Mutating a minibinder against a bacterial group 1 truncated hemoglobin

The site on this bacterial group 1 truncated hemoglobin mixes greasy and polar chemistry. A loop carrying phenylalanine and valine lies beside helices that present more aromatic rings, several arginines and an aspartate. A binder has to cover the hydrophobic surfaces while leaving the polar groups with either a partner or access to water.

Target sequence: MGERLLPATGSDYERVGGEPGLRRIFTDLLARMGADFVIGYLFAGRDVARIIEMEVSLAASHLGGPERYAGRSVARVHGPLRINRGHFRRRMAFLRTTLRDHGVDEDIIARWVAHDLRLEPAVTDGTDCAQEPA

Starting binder, a helical protein of 81 residues: NKSEEKLNKLRMFIADKLLHMDEDQSKKLNKKANELMAGDYSLEEIINGLIEELEKLVDMDDPEDRKAIKEIKKFGEELLK

At the outset, binder helix 1 lays N8 against target Y41, R11 across target F37, V38 and Y41, and M12 and A15 near target H87. From binder helix 2, S26 hydrogen bonds to target R90, and N30 to target D36 and the F37 backbone. Binder A33 and L50 also meet target F37.

All structures and rankings here are computed predictions, and none has been checked by experiment. Each variant is made from, and compared with, the parent sequence, meaning the best design up to that point.

The first variant, L19M, ranks higher and becomes the parent sequence. In the loop after binder helix 1, leucine only grazes target R85, G86 and R89, whereas methionine settles against them. Its longer, unbranched chain probably reaches the hydrocarbon stems of the arginines more easily.

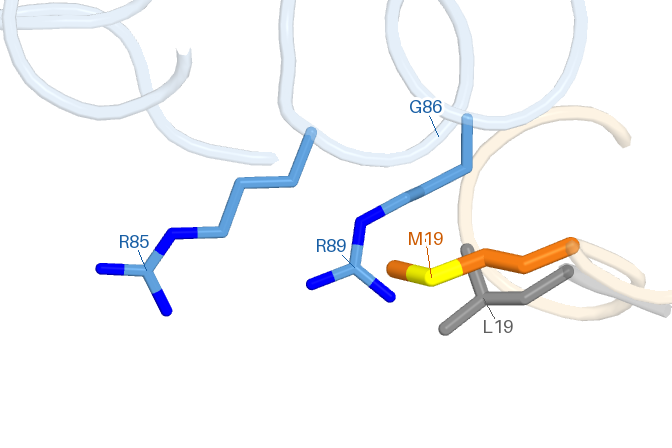
L19M, with the old side chain in gray, the new one in orange, and target R85, G86 and R89 in blue. Throughout, dashed lines are the polar contacts of just the one model drawn; a bond that most other predictions lack is treated as absent in the text.

M12L and A33L together rank far lower. Binder M12 rests on target H87 and makes a backbone hydrogen bond to target N84; L12 gives these up and lies against target Y41. Binder residue 33 still meets target F37, but the binder shifts, moving its A15 from target G86 and H87 to V38. This variant cannot apportion the loss between its mutations, and both are dropped.

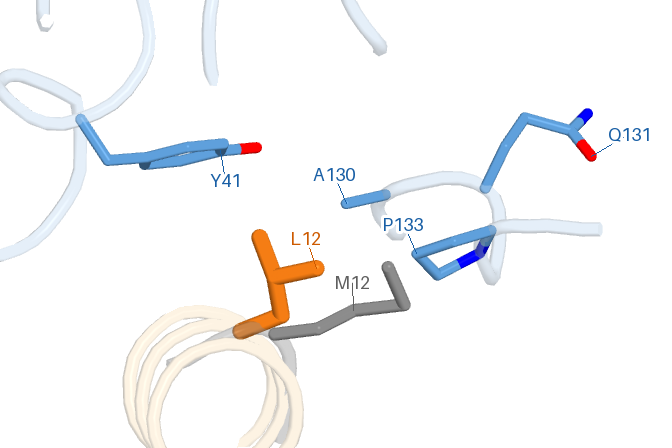
M12L near target Y41, A130, Q131 and P133, with the old binder overlaid on the new pose.

With N8W, the design ranks lower. Tryptophan touches target Y41 as asparagine does, yet the binder again moves, and its R11 loses target V38 while its A15 leaves target G86 and H87. The bulky ring may not fit without displacing helix 1, so N8 stays.

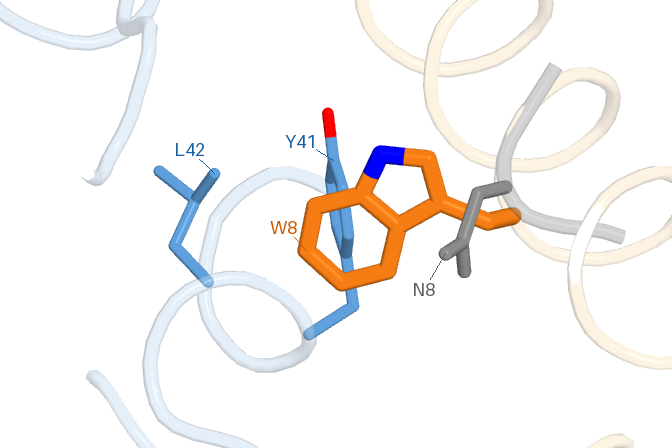
N8W beside target Y41 and L42, with the old binder overlaid on the new pose.

M12D ranks higher and is carried forward. Aspartate retains the backbone hydrogen bond to target N84 and the contact with H87, and adds hydrogen bonds to target Y41 and H87. Binder L7 also comes into contact with target F37. A short carboxylate can accept hydrogen bonds from tyrosine and histidine, which plausibly suits this spot better than the nonpolar methionine or leucine.

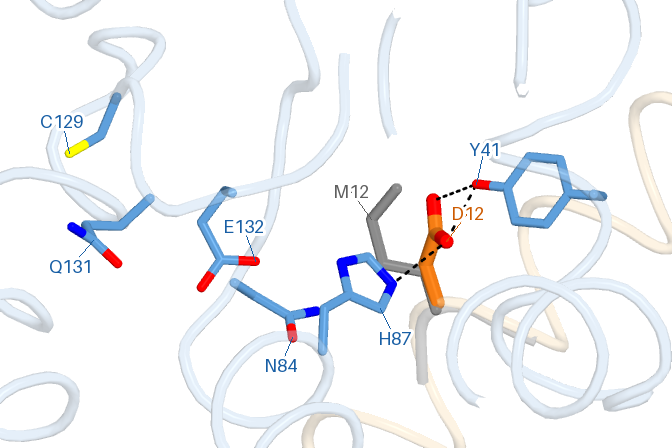
M12D among target Y41, N84, H87, C129, Q131 and E132.

H20N leaves the ranking essentially unchanged. Neither side chain at this binder loop position has a lasting contact with the target, and the neighboring M19 loses touch with target G86 at no evident cost. The parent sequence keeps H20.

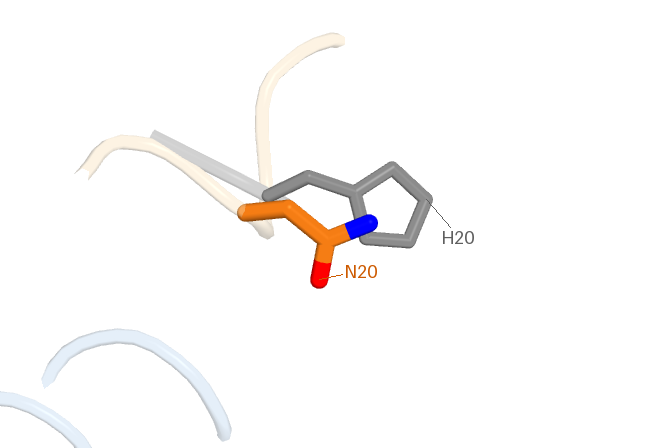
H20N, with no target residue near enough to draw.

The R11W variant ranks far lower. In the parent sequence, the arginine hydrogen bonds to the backbone of target F37 and stretches along target F37, V38 and Y41. With tryptophan the binder cannot be placed reliably, so its new contacts are unknown. A rigid indole is presumably a poor substitute for a slender chain with a polar tip.

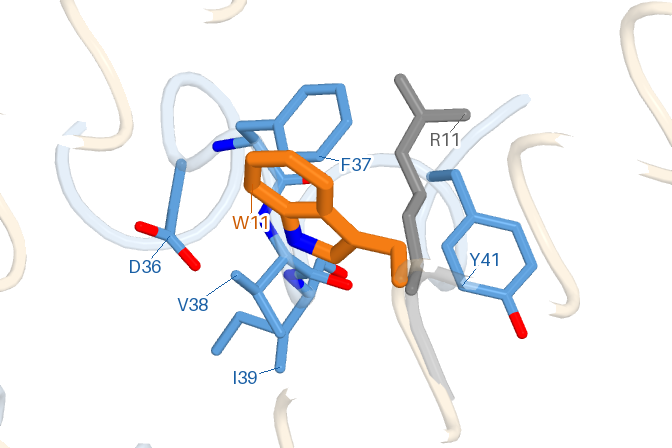
R11W overlaid on the earlier design's pose, with target D36, F37, V38, I39 and Y41.

Pairing R11A with S26E also ranks far lower, and again the predicted placement is too uncertain to read. Alanine lacks the reach of binder R11 toward the target loop, while glutamate replaces the serine that bonds to target R90. Losing the arginine is a likely cause, though the two mutations are not separated here. Neither is kept.

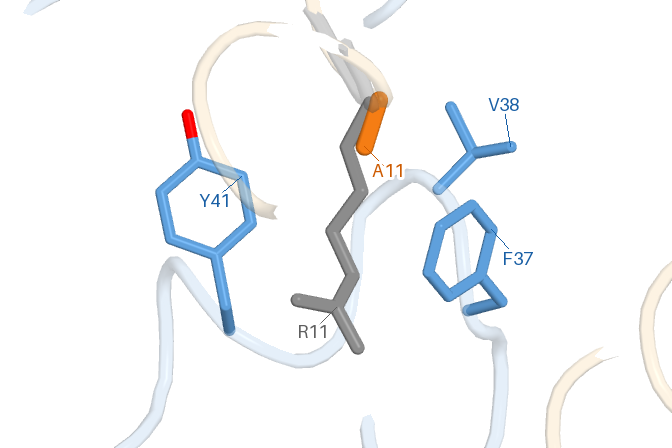
R11A with target F37, V38 and Y41.

I14L ranks about level with the parent sequence and is not adopted. Isoleucine brushes target V38, and leucine brushes target F37 instead. With so little contact either way, moving the side chain's branch point seems to matter little.

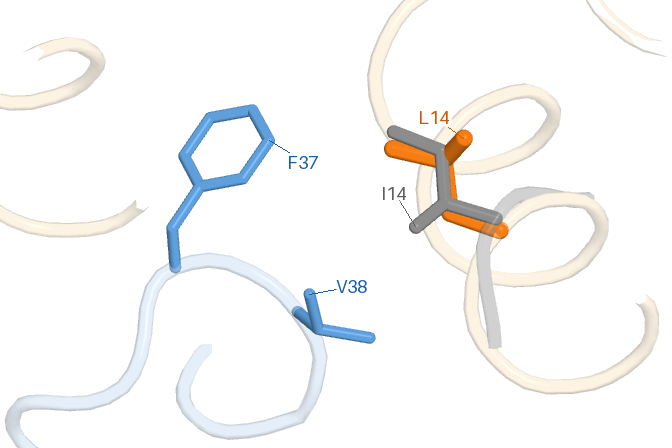
I14L next to target F37 and V38.

For E23Q, the rank is far lower. Binder E23 lies against target T97, close to the like charge of target D101. Glutamine removes that apparent repulsion, hydrogen bonds to T97 and touches target F94. However, the whole binder shifts: its L7 leaves target F37, and its R11 loses both target V38 and the bond to the F37 backbone. These distant losses appear to outweigh the attractive local chemistry, and E23 stays.

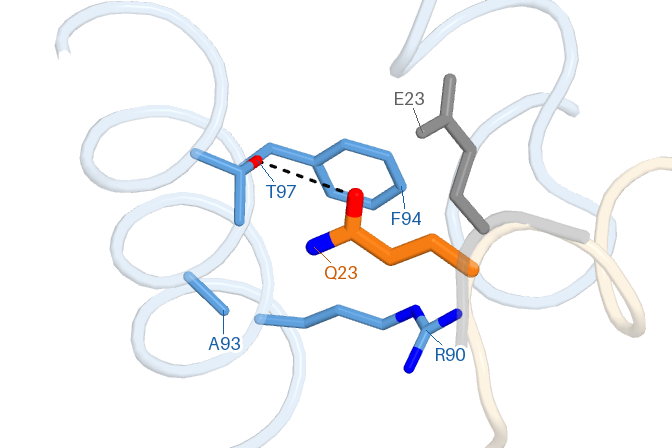
E23Q with target R90, A93, F94 and T97, the old binder overlaid on the new pose.

R11N ranks far lower. Asparagine preserves the hydrogen bond to the target F37 backbone and the contacts with F37 and V38, but does not reach target Y41. Binder L7 also loses target F37, while binder E23 gains a hydrogen bond to target T97. The backbone bond alone thus seems insufficient, and arginine's length or charge probably matters too.

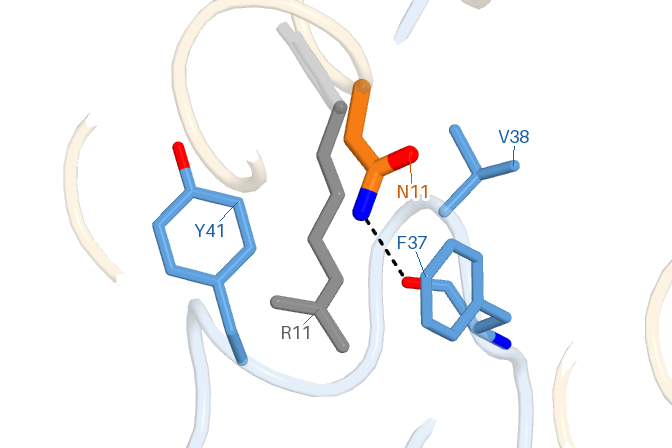
R11N alongside target F37, V38 and Y41.

D16E makes no real difference to the ranking. Aspartate skims target N84 and G86, and glutamate does the same while just reaching target Q131. Lengthening the acid creates no firm contact, and the parent sequence stands.

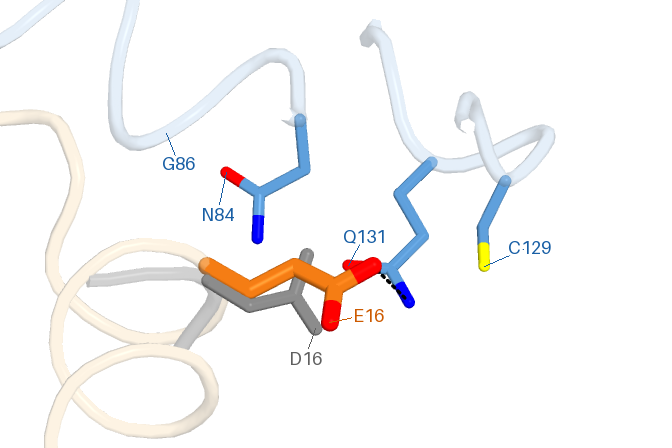
D16E near target N84, G86, C129 and Q131.

The variant carrying N8K and L29F ranks far lower. Lysine stays against target Y41, and phenylalanine turns a faint contact with target V38 into fuller packing against F37 and V38. Binder E23 also gains a salt bridge to target R32. Against these gains, binder L7 loses target F37 and binder D12 loses its backbone bond to target N84. Either mutation could be unsettling helix 1, and both are discarded.

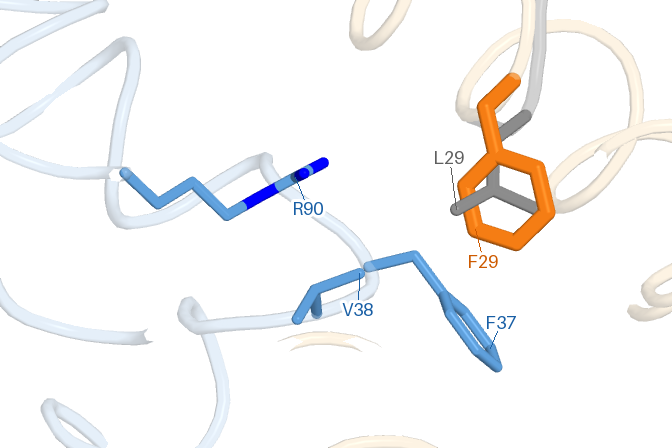
L29F with target F37, V38 and R90.

Introducing R11Y ranks the design far lower. Tyrosine meets the rings of target F37 and Y41 but lacks arginine's backbone hydrogen bond and its contact with target V38. The binder changes position, breaking the contacts of its L7 and N8 and the bond from its D12 to target N84. Aromatic packing apparently cannot replace what R11 supplies.

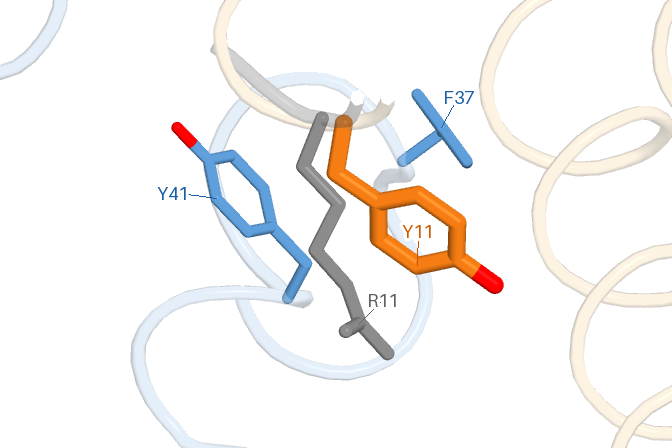
R11Y beside target F37 and Y41, with the old binder overlaid on the new pose.

D16L combined with S26V ranks higher, and both enter the parent sequence. Leucine sits against target N84, which aspartate only skims. Valine trades serine's hydrogen bond to target R90 for contact with target F94. Added nonpolar packing is a reasonable explanation, but neither mutation is tested alone, so the gain belongs to the pair.

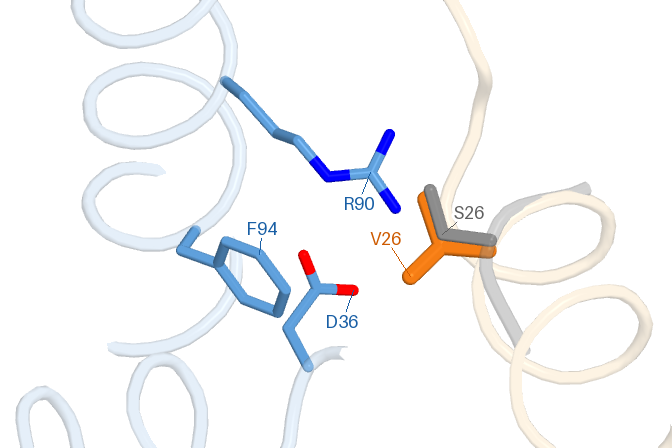
S26V among target D36, R90 and F94.

On its own, A33L ranks far lower. Both alanine and leucine contact target F37, and the only other difference is a new contact between binder D12 and target Q131. The contacts do not explain the drop, although crowding around F37 is one possibility. A33 is retained.

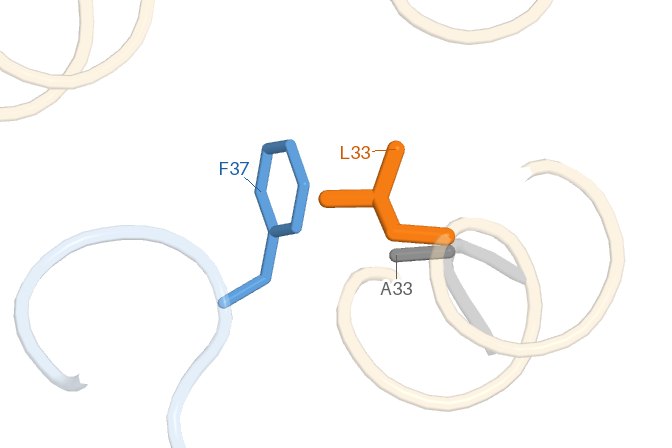
A33L facing target F37.

With M19E and E53F, the design ranks about the same, and neither is taken forward. Glutamate at binder position 19 stays against target R85 and R89 and forms a salt bridge with R85, but loses target G86. Binder E23 gains a salt bridge to target R100, while position 53 on binder helix 3 has no persistent target contact before or after. The new charge pairs bring no net benefit, perhaps because exposed charges are already well served by water.

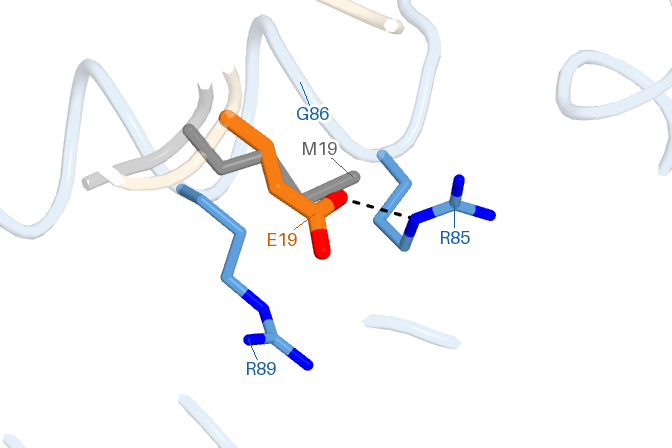
M19E with target R85, G86 and R89.

M19F ranks lower. Phenylalanine keeps contact with target G86 and R89 but loses target R85. Taken with leucine, methionine and glutamate, this suggests that position 19 favors a flexible, unbranched chain able to lie along both arginines.

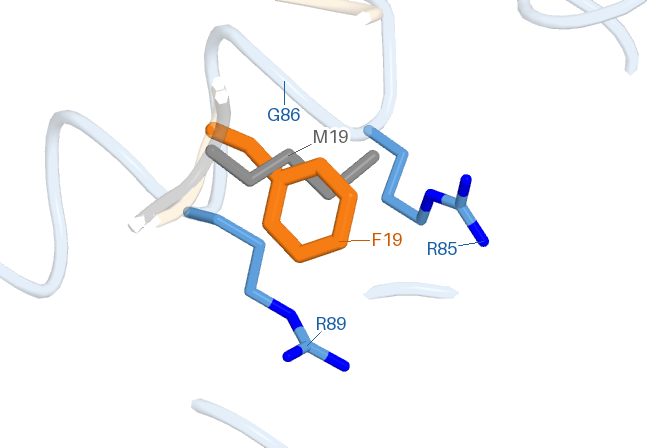
M19F beside target R85, G86 and R89.

The best design overall carries M12D, D16L, L19M and S26V. It ranks far higher than the starting binder, and its interface is predicted with confidence.

Final sequence: NKSEEKLNKLRDFIALKLMHMDEDQVKKLNKKANELMAGDYSLEEIINGLIEELEKLVDMDDPEDRKAIKEIKKFGEELLK

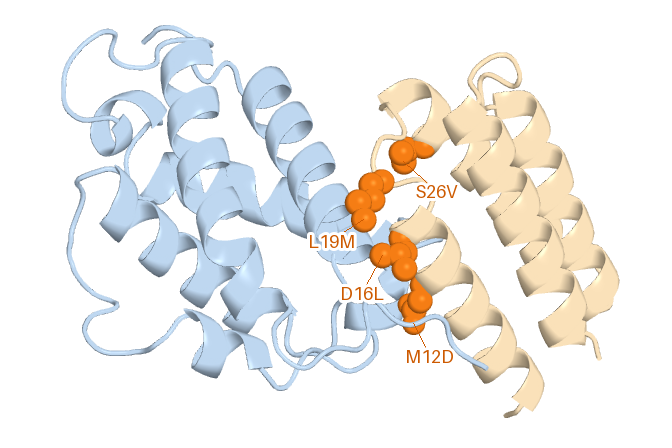
The final complex, with the target in pale blue, the binder in pale orange, and side chains that differ from the start as orange spheres.

The predictions favor a binder that surrounds target F37 and pairs with the polar groups nearby. Binder R11 is central, combining a hydrogen bond to the F37 backbone with a long contact surface that extends to target Y41. Binder L7, A33, M37 and L50 enclose the F37 ring, and N30 bonds to the same target loop, although of these only position 33 is probed. At binder position 12, the preference is for aspartate, a short acceptor for target Y41 and H87. Position 19 does best with a flexible chain along target R85 and R89, and the nonpolar L16 and V26 are favored as a pair against target N84 and F94.

The predictions disfavor replacing binder R11, enlarging A33 to leucine, placing a large ring at position 8 or 19, and neutralizing E23 to glutamine. Conservative changes at the peripheral binder positions 14, 16 and 20 offer little. A new local contact tends not to improve predicted binding when it comes with helix 1 slipping from its place across target F37, Y41 and H87.